The target was CheW from Natrialbaceae, a coupling protein in chemotaxis signaling. Its site consisted mainly of strands, with adjoining loops and helical segments, and offered both hydrophobic side chains and exposed backbone.

Target sequence: MTDTDEQSGPMVLPFELEGERYCVDVDRVRSVLGVDREAVPADATDPWYAGEFTTDGTRVRVVDLGRVVGSGTPARSADPKLVVFTSTDADGSRYGWLVDAVGSPSAVAPSTLEKTVGHSRFVRGRVDLDRQAGRERALWLDAKRINE

Starting design, a 70-residue minibinder: SLSDFDEEELKIVLDVMKESIETLKEKGLSKNETLFYFWDKALERKPDINFAIIAFNVFKKYLEKYLAQQ

Modelled complex:
């Protein structure tokens, strides 16, 4: 067991949603697609199934992530993205999280993980992300829990 | 996988993979530094986030195997 290599934490993909910075393990991400905001209903009954897209023969079910992680104040992006995951539901559709912007892969600094009071079960905690261009703090999401 | 790329994309990925491994060897980069190098160079060659994410994950798997064999 390593006790010495301090840490490369896992590589994550940072993204913005409703004025907050989040990240998710990059190895769970299949692709990132642009999407028209108007094509995703804001009032879908089920935020885990807020729409569907088909791209390159693959169905993507839309997860309205802002409603799932509960930021409370919707933010509008001019150029929203779907973060499309490798995992599929029982019908073969991949999960796609609707987000406002996607950044460059970064490494988690695991020693900086802070669990926050009142945190959703979907959030692992708040961490620092390390990259050459600077340091950023983000909420690290548990994609498996969200997409299950 | 490499089959996800068209011919132009595949050339970019293979060129940047080679350059990234050469740079790792020459400068003694860590795994993460090599991944950051690859991302920056891939995006420079084709500024398309979808391409870059797919390429990054392909290279990350390759690099992990490469380093495990050292």
């Amino acid at each position: 067991m390593t006790d010495t290599d301090e840490q490369s934490g896992p590589m994550v993909l940072p993204f913005e949603l409703e004025g907050e910075r989040y990240c998710v393990d990059v190895d769970r991400v299949r692709s990132v697609l642009g999407v028209d905001r108007e094509a995703v209903p804001a009032d879908a009954t089920d935020p885990w199934y807020a729409g569907e897209f088909t791209t390159d023969g693959t169905r993507v079910r839309v997860v309205d992530l802002g409603r799932v992680v509960g930021s409370g104040t919707p933010a509008r992006s001019a150029d929203p993205k779907l973060v499309v995951f490798t995992s599929t539901d029982a019908d073969g559709s991949r999960y796609g999280w609707l987000v406002d912007a996607v950044g460059s892969p970064s490494a988690v600094a695991p020693s900086t993980l802070e669990k926050t009071v009142g945190h959703s079960r979907f959030v692992r905690g708040r961490v620092d992300l390390d990259r050459q261009a600077g340091r950023e703090r983000a909420l690290w999401l548990d994609a498996k829990r969200i997409n299950e | 996988s490499l089959s996800d790329f068209d011919e132009e994309e595949l050339k970019i990925v293979l060129d940047v993979m080679k350059e990234s491994i050469e740079t790792l060897k020459e400068k003694g980069l860590s795994k993460n530094e090599t991944l950051f190098y690859f991302w920056d160079k891939a995006l420079e060659r084709k500024p398309d986030i979808n391409f870059a994410i797919i390429a990054f994950n392909v290279f990350k798997k390759y690099l992990e195997k490469y380093l495990a064999q050292q």

The binder met this site chiefly through its second and third helices. All structures and binding outcomes here were computed, not measured. Each variant was made from, and compared with, the best design so far, called the reference.

The first variant combined W39→R in helix 2 with I53→V in helix 3. W39 had hydrogen-bonded to target S104 and lain against P105, while I53 touched target L13 and V32. After these edits, predicted affinity was higher, and the variant became the reference. R39 kept the tryptophan's neighbors and bonded to the target's P105 backbone, while V53 met target L13 and V29. The backbone bond may have helped, but neither edit could be credited alone.

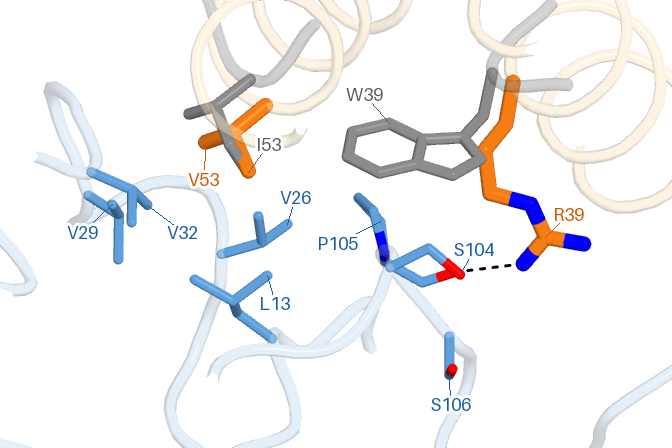
W39→R and I53→V near target L13, V29, S104 and P105, with old side chains gray, new ones orange and target residues blue. Dashes in these pictures mark polar contacts in a single prediction; some don't hold up in repeat predictions, and the text doesn't count them.

Next, N32→L accompanied I49→V. N32 had touched target M11, and I49 target V32, G103 and S104. With both edits present, modeled binding appeared greatly diminished. The binder could not be placed reliably, leaving the cause unresolved.

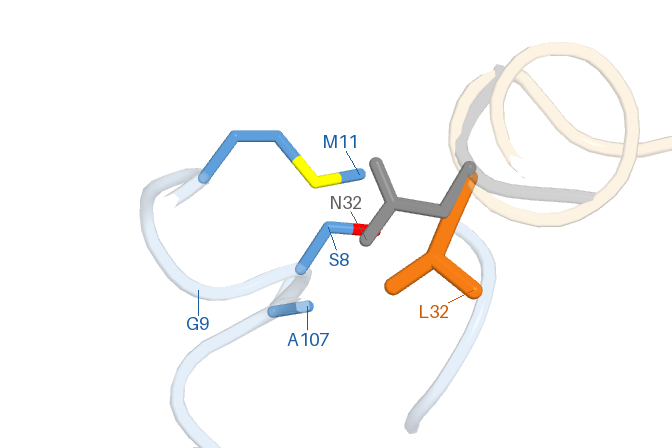
N32→L, overlaid on the reference pose, near target S8, G9, M11 and A107.

I49→H changed only the isoleucine lying against target V32, G103 and S104. This variant lost much of its predicted affinity. No dependable complex emerged, but a polar ring plausibly suited that surface less well than an aliphatic chain.

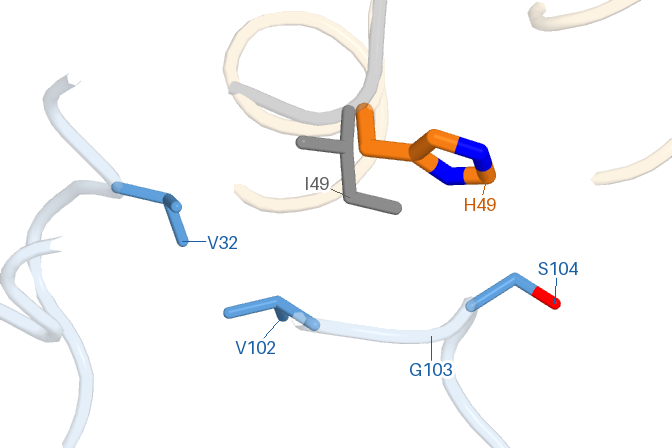
I49→H, overlaid on the reference pose, near target V32, V102, G103 and S104.

I54→R replaced a helix 3 residue that only grazed target R30 and S31. On evaluation, it neither helped nor hurt predicted binding, and it was not kept. R54 rested against target S31, probably peripheral enough to leave its charge in water.

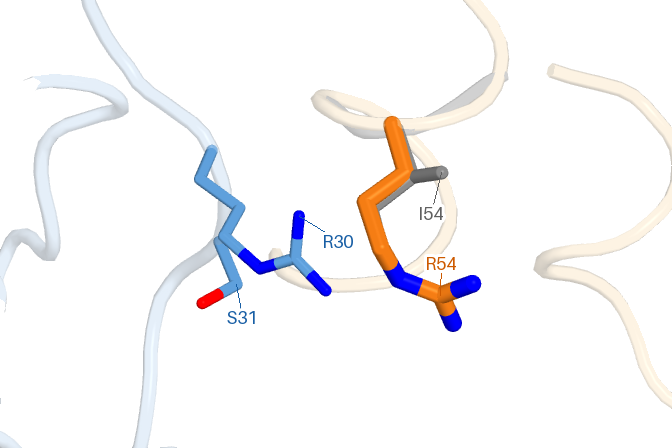
I54→R beside target R30 and S31.

N50→Q and F56→L came together in helix 3. N50 had hydrogen-bonded to the backbone of target V32, and F56 had nestled against target M11, V26 and P105. The computed verdict was strongly destabilizing for binding. With no trustworthy pose, a disturbed bond could not be distinguished from lost packing.

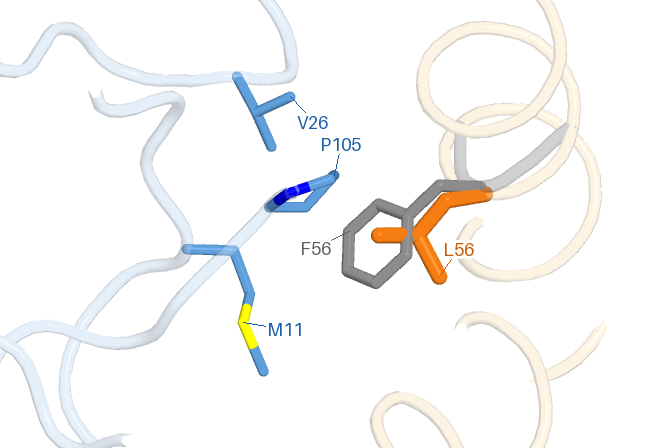
F56→L, overlaid on the reference pose, near target M11, V26 and P105.

L43→M altered a helix 2 residue that brushed target S104. After this edit, predicted affinity was higher, and M43 joined the reference. Methionine also made little contact, but binder I49 exchanged target S104 for V102, and binder I54 settled against target S31. The benefit may therefore have been indirect.

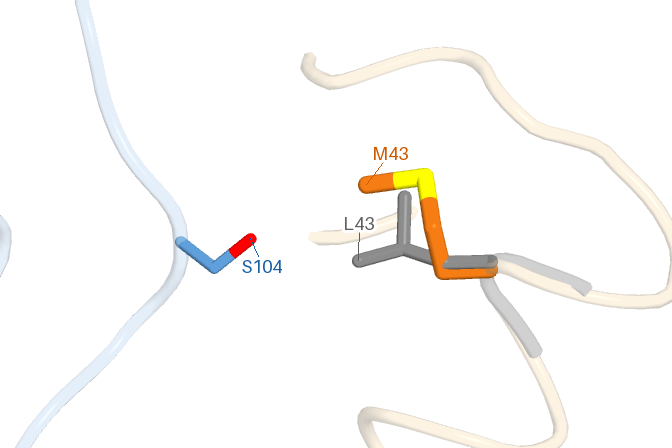
L43→M beside target S104.

D40→H was paired with F56→W. D40, in helix 2, had scarcely reached target Q132, whereas F56 lay against target M11, V26 and P105. In their presence, modeled binding appeared sharply diminished. The binder's placement was uncertain; tryptophan may have been too bulky, though its effect was not isolated.

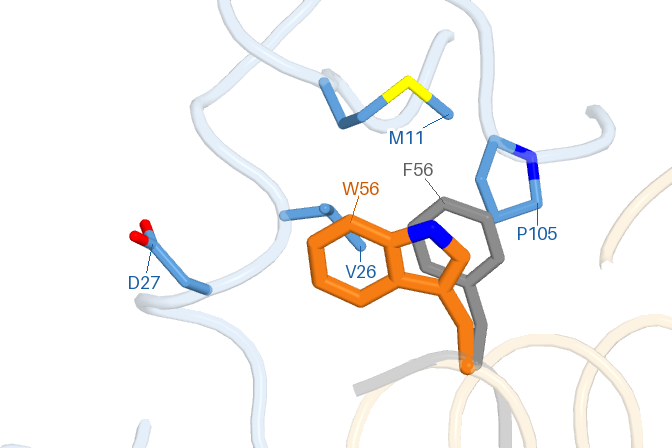
F56→W near target M11, V26, D27 and P105.

T34→L changed a helix 2 residue with no consistent target contact. The variant lost predicted affinity. L34 made no consistent contact either, while binder D4 gained a salt bridge to target R30 and binder N32 met target M11. These contacts did not explain the loss.

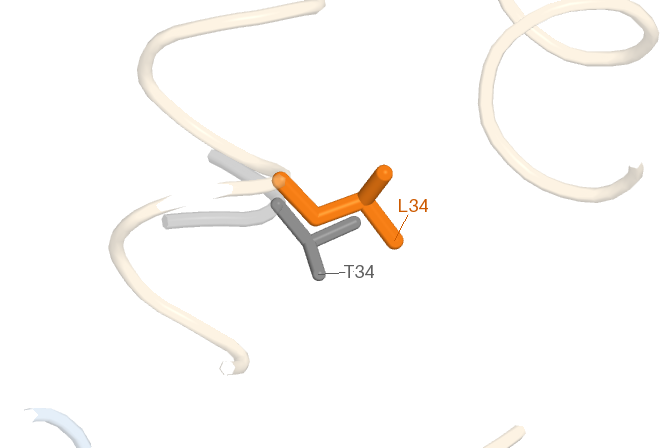
T34→L, with no target residue close enough to draw.

F56→L was then made alone, removing the ring that touched target M11, V26 and P105. When evaluated, it hurt predicted binding severely. Of those partners, L56 retained only P105, and a new salt bridge from binder K60 to target D27 did not compensate. Leucine seemed too small to span this hydrophobic patch.

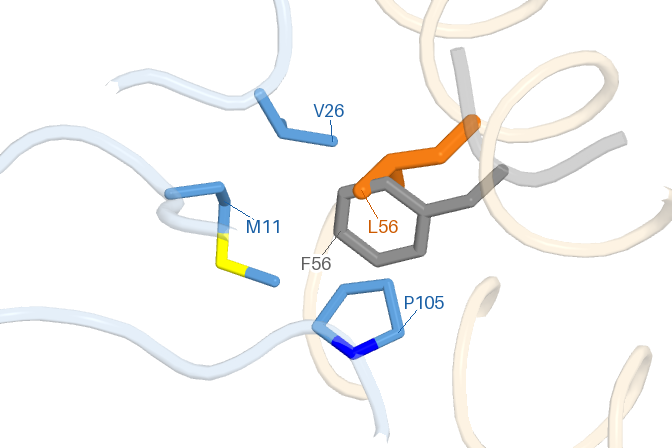
F56→L near target M11, V26 and P105.

Another variant joined F36→V to I49→R. F36, in helix 2, had covered target M11, S106 and A107, and I49 had touched target V102. The pair was predicted to be strongly destabilizing for binding. No reliable pose was found; either a shortened side chain at 36 or a charge against a nonpolar surface could have been responsible.

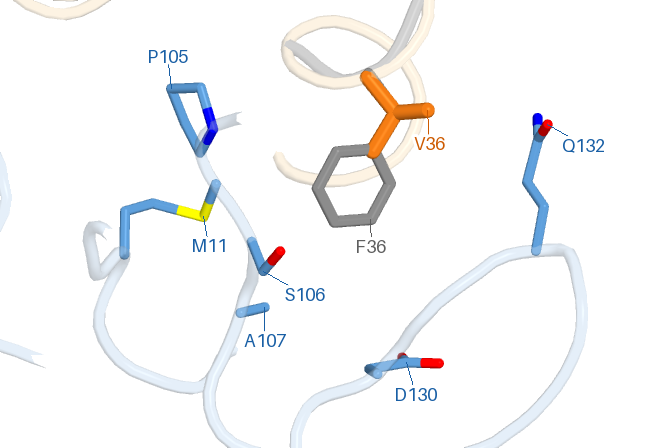
F36→V, overlaid on the reference pose, near target M11, S106 and A107.

F36→L replaced the same ring over target M11, S106 and A107. After this edit, affinity was predicted to be higher, and L36 was carried forward. It held only the contact with target M11. Leucine perhaps preserved the useful hydrophobic packing while fitting more easily than phenylalanine.

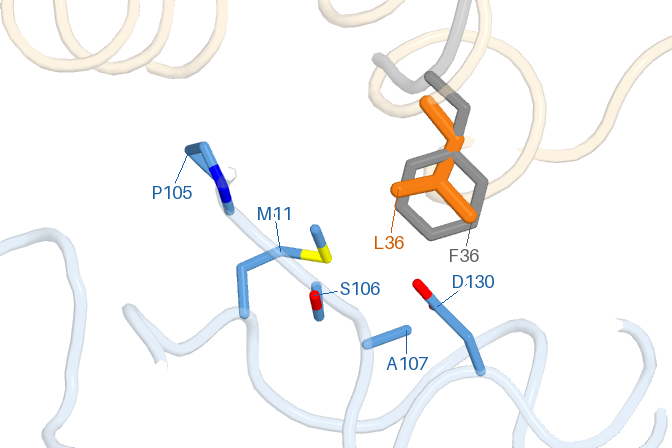
F36→L near target M11, P105, S106 and A107.

R39→Q exchanged the arginine that lay along target S104 and P105 and bonded to the latter's backbone. With glutamine present, modeled binding appeared diminished. Q39 still touched target P105 but lost S104 and the hydrogen bond, possibly because it was too short.

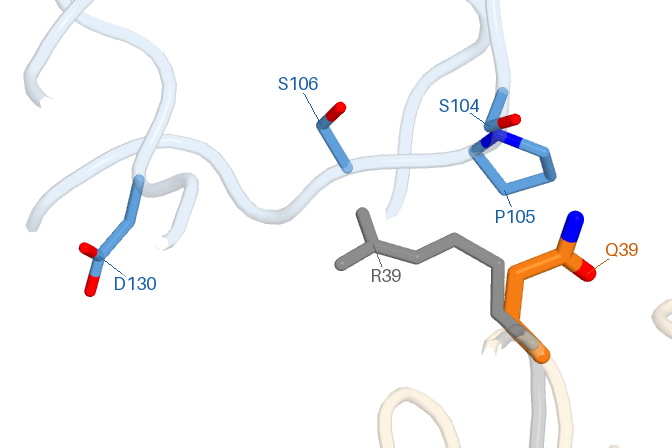
R39→Q near target S104, P105, S106 and D130.

R39→F and V53→W put aromatic rings where R39 had met target S104 and P105, and V53 target L13 and V29. The variant lost a great deal of predicted affinity. F39 lacked the backbone bond. W53 reached widely, even bonding to the target's G103 backbone, but the binder shifted and its I49 left target V32 and G103. Added bulk may have displaced a better fit, although the edits were not separated.

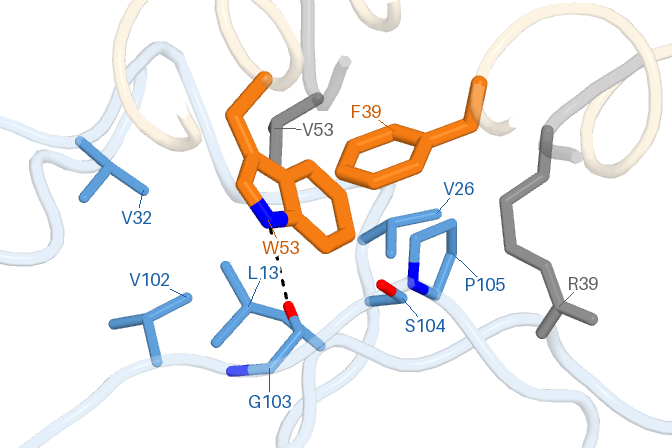
R39→F and V53→W near target L13, V32, G103, S104 and P105.

L36→Q placed a polar amide where leucine had touched target M11. Evaluation showed that it badly hurt predicted binding. Q36 lost that contact and merely skimmed target A107, suggesting that the methionine needed a hydrophobic partner here.

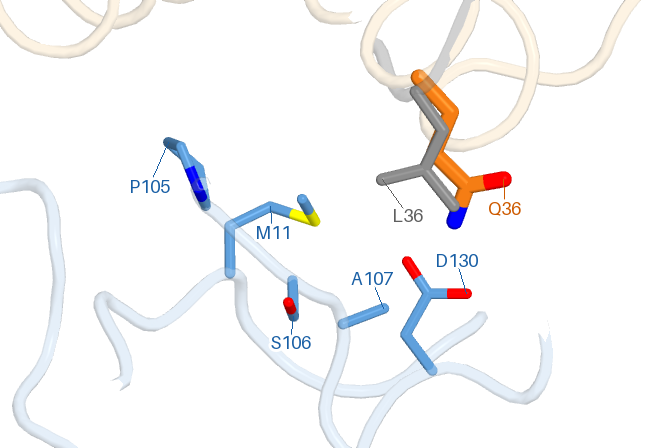
L36→Q near target M11 and A107.

R39→L substituted a nonpolar branch for the arginine beside target S104 and P105. The computed verdict was strongly destabilizing for binding. L39 touched only P105 and could not hydrogen-bond through its side chain. Binder L35 also lost target M11, and binder F56 lost target P105, so arginine may have steadied the surrounding packing.

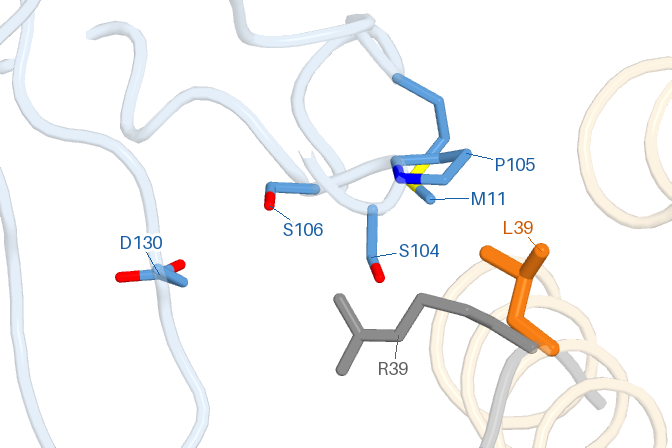
R39→L near target M11, S104 and P105.

I49→T was combined with N50→L. I49 had contacted target V32, V102 and G103, while N50 bonded to the V32 backbone. After these edits, predicted affinity was much lower. T49 lost target V32, and L50 touched target V32, L33 and K81 without the bond. The new packing apparently could not replace what was lost, though each edit's share remained unknown.

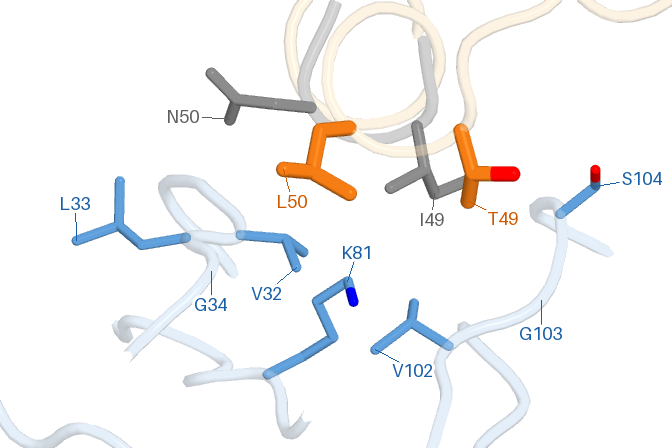
I49→T and N50→L near target V32, L33, K81, V102 and G103.

N32→D came with N57→H. N32 had hydrogen-bonded to the target backbone at E6, Q7 and G9, and N57 at V26 and V29. With this pair present, modeled binding appeared greatly diminished. H57 kept its backbone bonds, whereas D32 lost its own and lay against target M11. Aspartate lacks asparagine's donor group, making it the likelier, though unproven, cause.

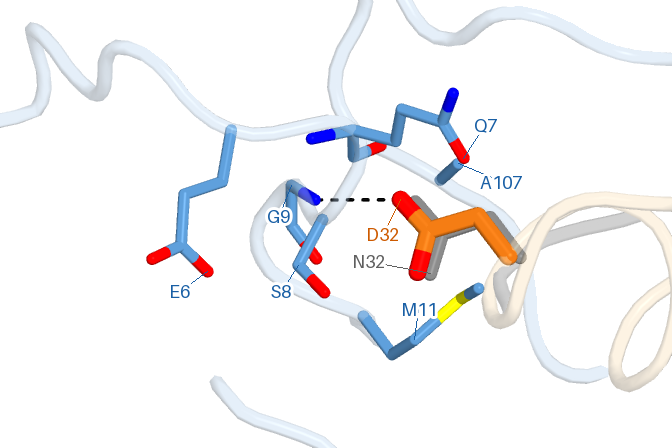
N32→D near target E6, Q7, G9 and M11.

The best design overall carried F36→L, W39→R, L43→M and I53→V, and was predicted to bind far better than the starting design.

Final sequence: SLSDFDEEELKIVLDVMKESIETLKEKGLSKNETLLYFRDKAMERKPDINFAVIAFNVFKKYLEKYLAQQ

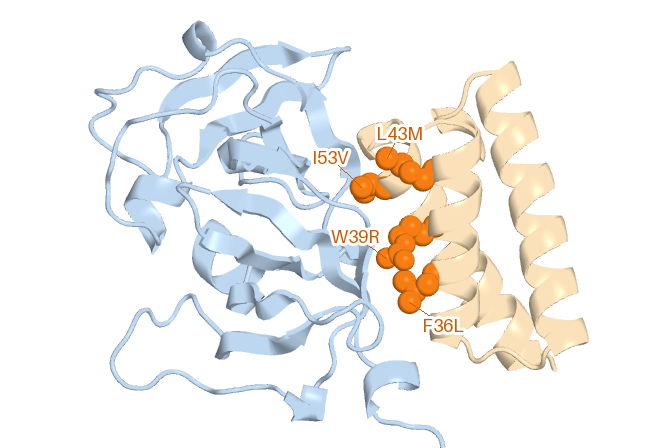
The final complex, with the target pale blue, the binder pale orange and side chains differing from the start as orange spheres.

Against this target, the predictions favored closely fitted hydrophobic side chains: binder L35 and L36 on target M11, binder F56 across target M11, V26 and P105, binder I49 on target V32, V102 and G103, and a compact V53 by target L13 and V29. Methionine was preferred to leucine at peripheral position 43. Around this core, the favored design hydrogen-bonded to the target's backbone, using a long arginine at 39 to reach P105 and asparagines at 32, 50 and 57, although those asparagines were only ever edited in paired changes.

The predictions argued against glutamine at binder position 36, histidine at 49, leucine at 34 or 56, and shorter replacements for R39. Variants bringing tryptophan to 53 or 56 also fared poorly, each alongside another edit. Overall, the models favored suitable size and well-placed hydrogen bond donors over simply touching more of the target.